Target, an integrase-like protein from Actinomycetes: MIDRVRRQFRASAPDRLWFTDLTAIRTSEGFLRAAVVLDAHNRQVISWSTDTYETPKTVIRAFREAIDIRRPAPGCIIHSDRGYQFTSHEWHELAARHGLVVSLGERKSALDNAAMESWFGSLKNEDIHPGGAIKTFADARSRLFHYIWDYNNHRLHSALGYRTPAAYAMLST

Starting minibinder: DFFDLADAMVENGFDPKDFKKYMKKQQKQFKRNFLNFDGDDEDDYDDFEKEFKKVEKKLMKDFEKKLKKEKKLKKQ

A model of the two together, with the target as the first chain:
Amino acid sequence: MIDRVRRQFRASAPDRLWFTDLTAIRTSEGFLRAAVVLDAHNRQVISWSTDTYETPKTVIRAFREAIDIRRPAPGCIIHSDRGYQFTSHEWHELAARHGLVVSLGERKSALDNAAMESWFGSLKNEDIHPGGAIKTFADARSRLFHYIWDYNNHRLHSALGYRTPAAYAMLST
Amino acid sequence: DFFDLADAMVENGFDPKDFKKYMKKQQKQFKRNFLNFDGDDEDDYDDFEKEFKKVEKKLMKDFEKKLKKEKKLKKQ
């Protein structure tokens, strides 16, 4: 199993390298699991999914949705950490069915899945933690929706020449 | 320089009809992701529509403002 991201710091075109990860958002009703798929080229969130309990299906549904939306050519890399959900048979079968190449970060490497670590860190530090305790799964899902929308359309990135992910994506097509 | 989605729309020559078409596509995609959830889906449709209307209204105002500014600046 090979870390295929080490030699490409940023993809040259959309749908060549996708990052993915799973996080948990605390609510008074329990933890909301959230999976996100991010395009390395334009930094856009392509898709996400949520569940009210721990299940490998969360990342599978987000991955399938990203494939349905973007219809990537064979050879697109899907990169994640080494969590059990990304080493599962179902994950690898879905990738193989659509010609995607699975890339797993190295264990205990600080460079492993930095894009997703930064993305989830910003979600929690900017939206979840300052907003106080979230009471319901519905509130958490609404906050996630608004964060993703704001991230894609209003978050400036120096790596994109101080453009938002959506603006960069639009100009690239 | 600040360059967001509304700026890109104006630069690509979007008129209001192009904006609505783009937003309809975005609504469909965001709706699928929002409803990509293991819970009860009936209440979620109304919740999604409410939240999407908020973000669409804000972006429409930004787009219209920038489109008007572009028309004032100059014509070649």
């Amino acid at each position: 199993m090979i870390d295929r991201v080490r030699r490409q710091f940023r993809a040259s075109a959309p749908d060549r390298l996708w990052f993915t990860d799973l996080t948990a958002i605390r609510t008074s009703e329990g933890f909301l699991r959230a999976a996100v798929v991010l395009d390395a080229h334009n930094r856009q969130v392509i898709s996400w999914s949520t569940d009210t309990y721990e299940t490998p299906k969360t990342v599978i549904r987000a991955f399938r949705e990203a494939i349905d939306i973007r219809r990537p050519a064979p050879g697109c890399i899907i990169h994640s950490d080494r969590g059990y959900q990304f080493t599962s048979h179902e994950w690898h079968e879905l990738a193989a069915r659509h010609g995607l190449v699975v890339s797993l970060g190295e264990r205990k490497s600080a460079l492993d899945n930095a894009a997703m670590e930064s993305w989830f860190g910003s979600l929690k530090n900017e939206d979840i933690h300052p907003g106080g305790a979230i009471k319901t799964f519905a509130d958490a899902r609404s906050r996630l929706f608004h964060y993703i929308w704001d991230y894609n359309n209003h978050r400036l990135h120096s790596a994109l020449g101080y453009r938002t992910p959506a603006a960069y994506a639009m100009l690239s097509t | 320089d600040f360059f967001d989605l509304a700026d890109a729309m104006v630069e690509n020559g979007f008129d209001p009809k192009d904006f609505k078409k783009y937003m309809k596509k975005q609504q469909k995609q965001f709706k699928r992701n929002f409803l990509n959830f293991d819970g009860d889906d009936e209440d979620d449709y109304d919740d999604f529509e409410k939240e999407f209307k908020k973000v669409e209204k804000k972006l429409m105002k930004d787009f219209e403002k920038k489109l008007k500014k572009e028309k004032k600046l100059k014509k070649q």

Every structure and outcome here is a computational prediction, and none has been checked by experiment.

## Variant 1

Q: What does F34L, in the binder's second helix, do to the starting design?

A: Predicted binding is much weaker. F34 lies against target R141 and F145 and hydrogen-bonds to R141 through its backbone, whereas the variant finds no reliable placement. Leucine is also hydrophobic, so the ring's size or flat face probably matters. The starting design remains the template, the best design so far.

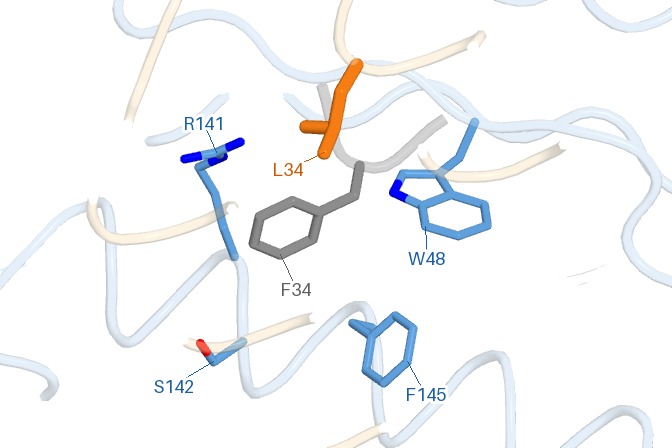
F34L near target W48, R141, S142 and F145, with the variant laid onto the earlier pose (old side chain gray, new orange, target blue). The close-ups each come from a single predicted structure, whose polar contacts are dashed; the text counts only contacts that most of the models share.

## Variant 2

Q: How does N33S, in the same helix, compare?

A: It ranks higher and becomes the template. N33 touches target S47 and W48 and hydrogen-bonds to the W48 backbone. Serine gives up S47 but keeps both interactions with W48, suggesting that a shorter polar group fits this strand more comfortably.

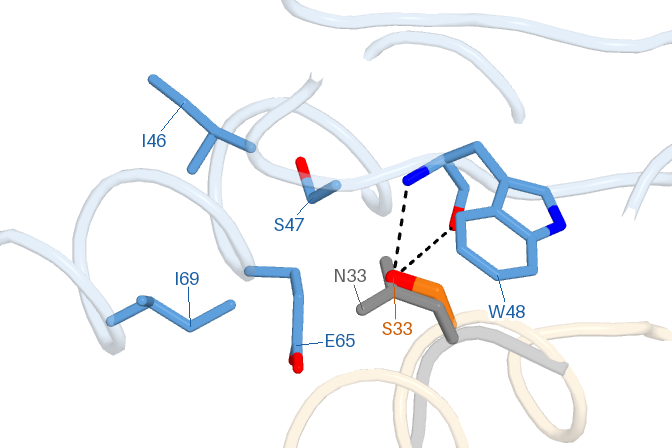
N33S beside target I46, S47, W48, E65 and I69.

## Variant 3

Q: What follows from L5I+M9I+F30K+F37L?

A: The swaps are predicted to destabilize the complex greatly and are dropped. In the template, first-helix L5 and M9 cover target M170, and loop residue F37 touches target T50, D51, T52 and R141. F30 nestles among target W48, F145, I148 and W149. The variant has no dependable pose. A charged lysine in that hydrophobic patch is a plausible cause, though it is not tested alone.

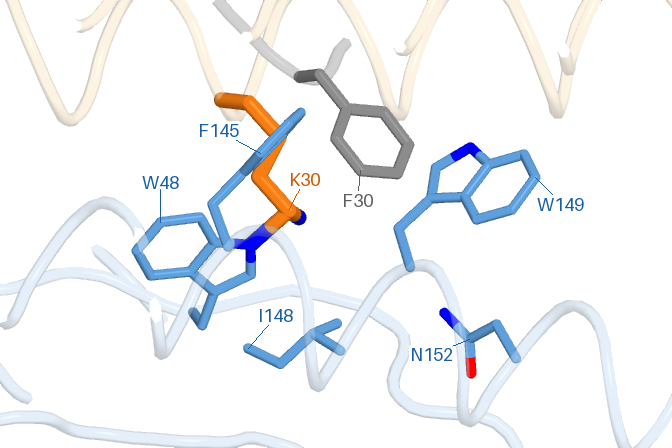
F30K among target W48, F145, I148, W149 and N152.

## Variant 4

Q: How does L5M+F14L+N36F+D38Q fare?

A: It ranks far lower, leaving the template unchanged. L5 and F14 rest on target M170. In the loop after the second helix, N36 hydrogen-bonds to target T50 and R61, and D38 to target D51 and Y53, despite sharing D51's charge. The variant cannot be placed with confidence. Phenylalanine cannot make asparagine's side-chain hydrogen bonds, but any of the swaps could contribute.

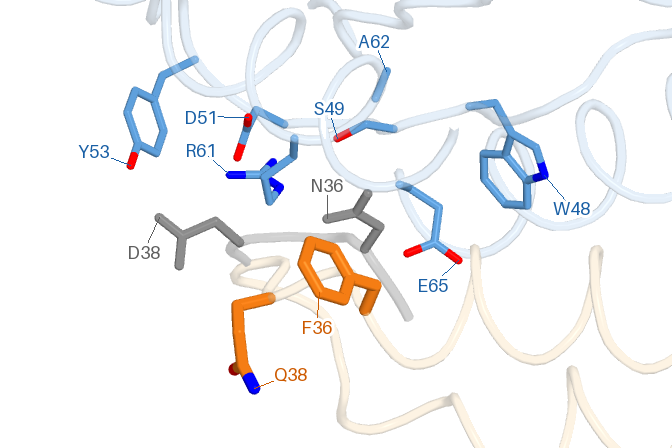
N36F and D38Q near target W48, S49, D51, Y53, R61, A62 and E65.

## Variant 5

Q: What is the effect of D40A, farther along that loop?

A: Predicted binding is stronger, and the swap joins the template. Neither residue touches the target consistently. Elsewhere, N36 gains a backbone hydrogen bond to target S49, while N36 and F34 lose hydrogen bonds to target R61 and R141, respectively, and F37 leaves target T50. These contacts do not explain the gain. Removing a charge may ease repulsion within this acidic loop.

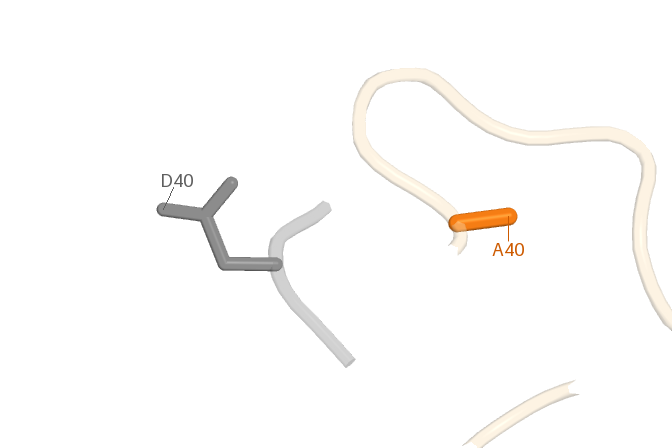
D40A, with the old binder laid onto the new pose and no target residue close enough to draw.

## Variant 6

Q: What does F2Y do near the binder's N-terminus?

A: Predicted binding is essentially unchanged, so the template keeps F2. Either ring rests on target L156. Neighboring F3 gains a backbone hydrogen bond with target Y162, without evident benefit.

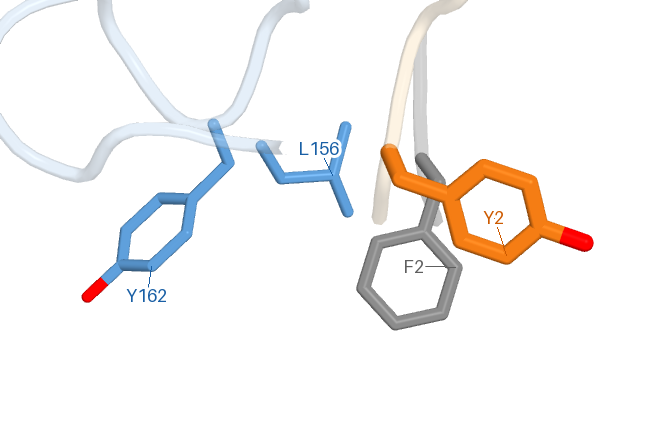
F2Y beside target L156 and Y162.

## Variant 7

Q: Where does F2L+L5Y+F37E+E51W rank?

A: It falls far below the template and is discarded. L2 only grazes target H154 and L156. Y5 hydrogen-bonds to target N153 but loses leucine's contacts with target A166 and M170. E37 forms a salt bridge with target R141 and hydrogen-bonds to T50. In the third helix, W51 leans on target H146 and W149, abandoning glutamate's contacts with S142 and F145 and its hydrogen bond to H146.

The pose shifts, breaking the R32 salt bridge to target D68 and the S33 hydrogen bond to target W48. The new polar contacts apparently cannot make up for the disturbed fit.

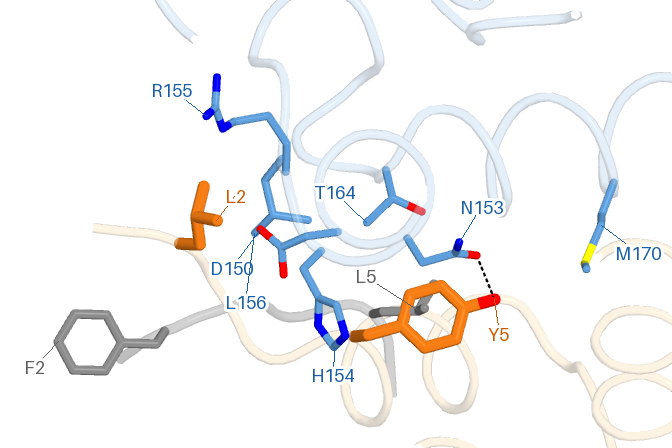
L5Y and F2L near target D150, N153, H154, R155, L156, T164 and M170, with the old binder laid onto the new pose.

## Variant 8

Q: What happens with F52L, in the third helix?

A: It is predicted to impair binding severely and is not kept. F52 meets the rings of target F145 and W149, but with leucine no convincing pose emerges. The smaller side chain probably cannot fill the same space against this aromatic surface.

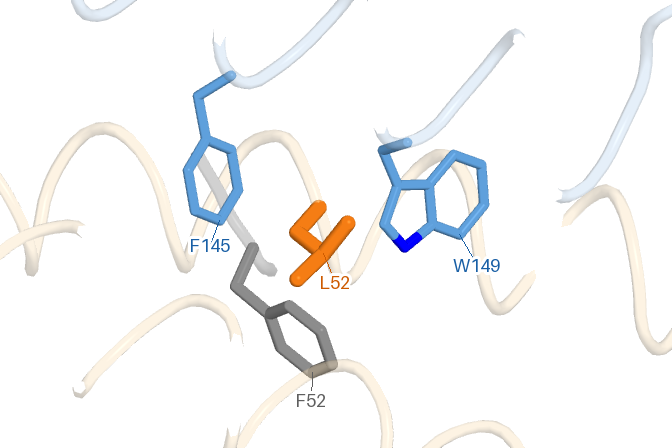
F52L beside target F145 and W149.

## Variant 9

Q: How does D1G+F2Y+N12K+F30Y compare with the template?

A: This variant is predicted to stabilize the complex, and all four swaps carry forward. Position 1 still has no lasting target contact, and Y2 stays on target L156. K12 lies against target M170 and L171, which asparagine only brushed, and E11 now reaches L171 too. Y30 keeps target W48, F145 and W149, loses I148 and adds a hydrogen bond to N152.

Lysine's long carbon chain suits a hydrophobic edge, and tyrosine suits an aromatic patch with a polar rim. Both may help, but neither is isolated. F2Y alone made no clear difference.

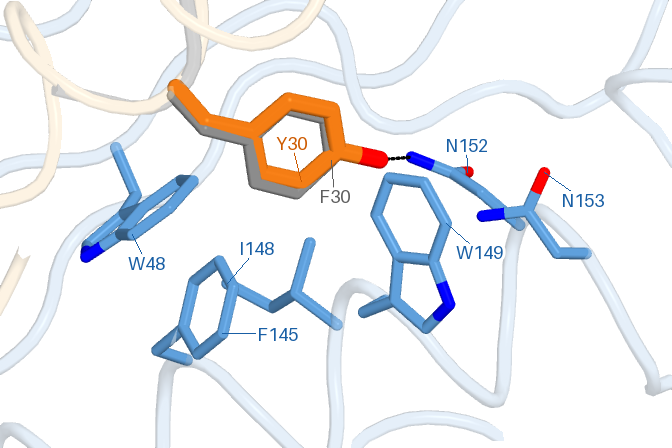
F30Y among target W48, F145, I148, W149, N152 and N153.

## Variant 10

Q: What does D4A, just before the first helix, change?

A: The ranking hardly moves, and D4 stays. Aspartate only skims target N153, H154, T164 and A167, and alanine skims the same residues except H154. The charge seems to contribute little.

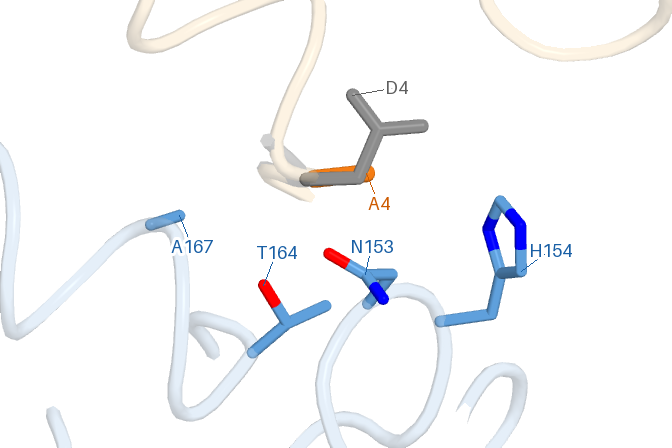
D4A near target N153, H154, T164 and A167.

## Variant 11

Q: How does the template respond to F52N?

A: Predicted binding becomes far weaker, so F52 is retained. Asparagine scarcely reaches target F145, which the ring covered. E51 and V55 also lose F145, although Y45 picks it up. Together with F52L, this suggests that a large ring helps seat the third helix.

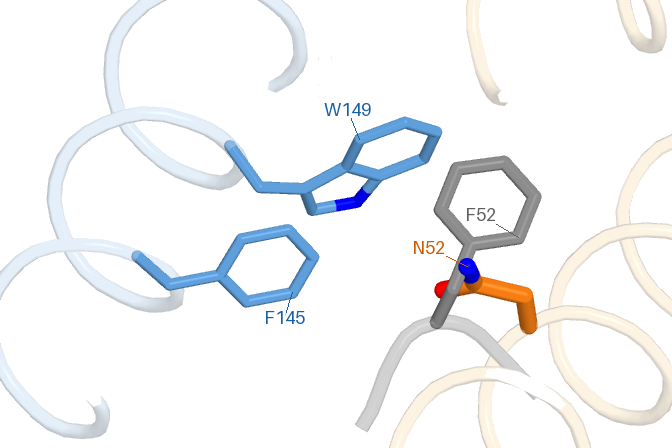
F52N beside target F145 and W149.

## Variant 12

Q: What is the outcome of F34S?

A: It ranks much lower and is set aside. Phenylalanine's packing on target R141 and F145 gives way to faint contact with W48 and F145. S33 loses its hydrogen bonds to target E65, and N36 its backbone pairing with target T50, though other polar contacts form. As with leucine, the missing ring is the likely cause.

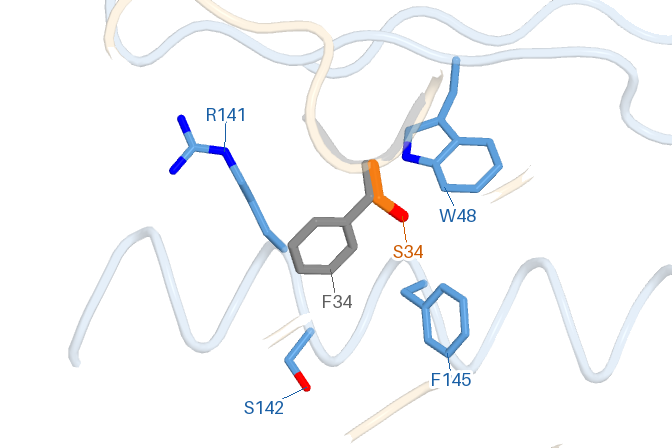
F34S near target W48, R141, S142 and F145.

## Variant 13

Q: What does E51Q do in the third helix?

A: Predicted binding holds about level, and the template keeps E51. Glutamine preserves the contacts with target S142 and F145 and the hydrogen bond to H146, while binder D47 gains a hydrogen bond to S142. Length and hydrogen bonding seem more important here than charge.

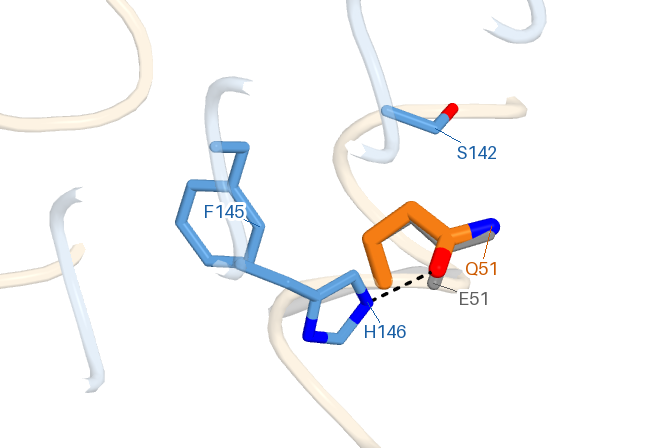
E51Q beside target S142, F145 and H146.

## Variant 14

Q: How does L5Y+Y22L+N36S+L59I turn out?

A: It is predicted to destabilize the complex sharply and goes no further. In the template, L5 and Y22 press on target M170, L59 touches target W149, and N36 hydrogen-bonds to target T50, R61 and E65. The variant has no trustworthy pose. With several parts of the interface altered, the loss cannot be assigned to one swap.

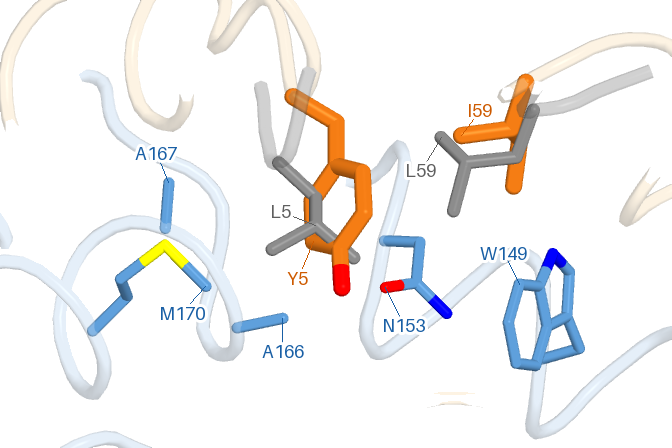
L5Y and L59I near target W149, N153, A166, A167 and M170, with the variant laid onto the earlier pose.

## Variant 15

Q: What comes of Y2F+F48K+E51I+V55A?

A: Predicted binding is much weaker, and the template stands. F2 slips off target L156, and F3 loses its backbone pairing with target T164. K48 still touches target F145 and adds a hydrogen bond to S142. However, I51 loses the hydrogen bond to target H146 and hardly meets F145, while A55 keeps only target W149. F52 leaves F145 too. Thinner coverage of that ring is a likely contributor.

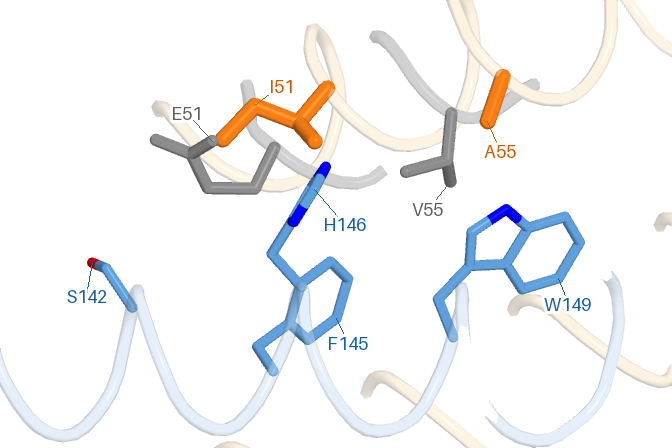
E51I and V55A near target S142, F145, H146 and W149.

## Variant 16

Q: Where does E11V+Y30F+R32N+F34M land?

A: It ranks lower and is not adopted. V11 keeps target L171. F30 regains target I148 but loses the hydrogen bond to N152, and N32 trades the salt bridge with target D68 for a hydrogen bond to E65. S33 and N36 also lose hydrogen bonds, to target E65 and T50 respectively. M34 still touches target R141 and F145, so long, flexible methionine may partly replace the ring, though its own effect is unknown.

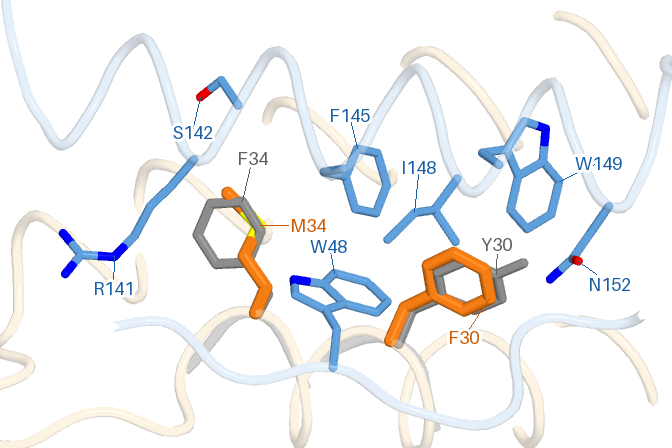
Y30F and F34M among target W48, R141, S142, F145, I148, W149 and N152.

## Variant 17

Q: What does K12F do in the first helix?

A: The swap is predicted to impair binding greatly, so K12 stays. Lysine lies along target M170 and L171, while phenylalanine leaves the binder without a credible pose. The contacts do not explain why. A rigid ring may fit this edge poorly where asparagine and lysine are accommodated.

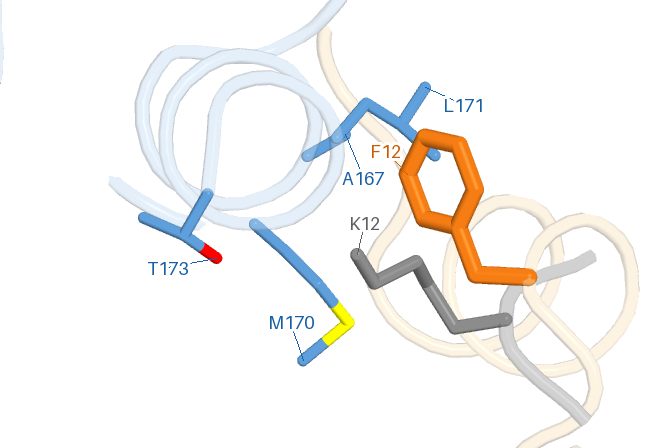
K12F near target A167, M170, L171 and T173, with the variant laid onto the earlier pose.

## The resulting design

The best design is variant 9, carrying D1G+F2Y+N12K+F30Y+N33S+D40A. It ranks far above the start and has a confidently predicted interface.

Final sequence: GYFDLADAMVEKGFDPKDFKKYMKKQQKQYKRSFLNFDGADEDDYDDFEKEFKKVEKKLMKDFEKKLKKEKKLKKQ

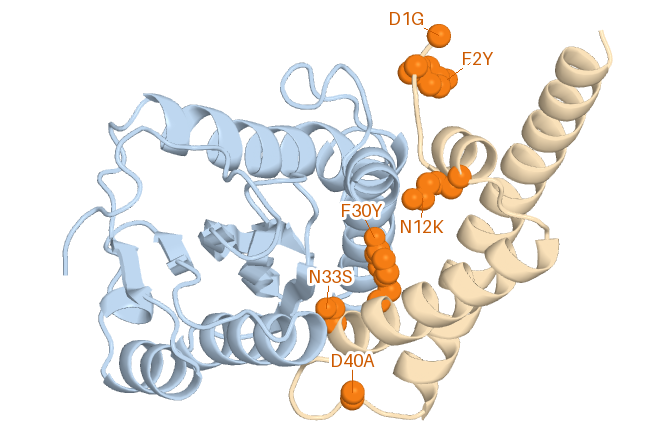
The final complex, with the target pale blue, the binder pale orange and side chains that differ from the start as orange spheres.

## What the target wants

The predictions favor aromatic packing against target W48, F145 and W149 and nearby R141. The clearest evidence is for phenylalanine at binder positions 34 and 52, where leucine or a small polar residue is very costly. Y30 shares this patch and reaches target N152, while F48, V55 and L59 extend the hydrophobic cover, though these positions change only in combinations.

Along the target's strand, the predictions favor small, polar S33, with N36 and R32 supplying hydrogen bonds and a salt bridge nearby. Position 51 accepts glutamate or glutamine facing target H146, and alanine is preferred to aspartate at position 40, away from the interface.

Around target M170 and L171, the best design uses hydrophobic F3, L5, A8 and M9, edged by flexible K12. Position 2 tolerates either phenylalanine or tyrosine, and position 4 aspartate or alanine. The predictions argue against phenylalanine at 12, shrinking the rings at 34 and 52, and giving up established packing for new polar contacts.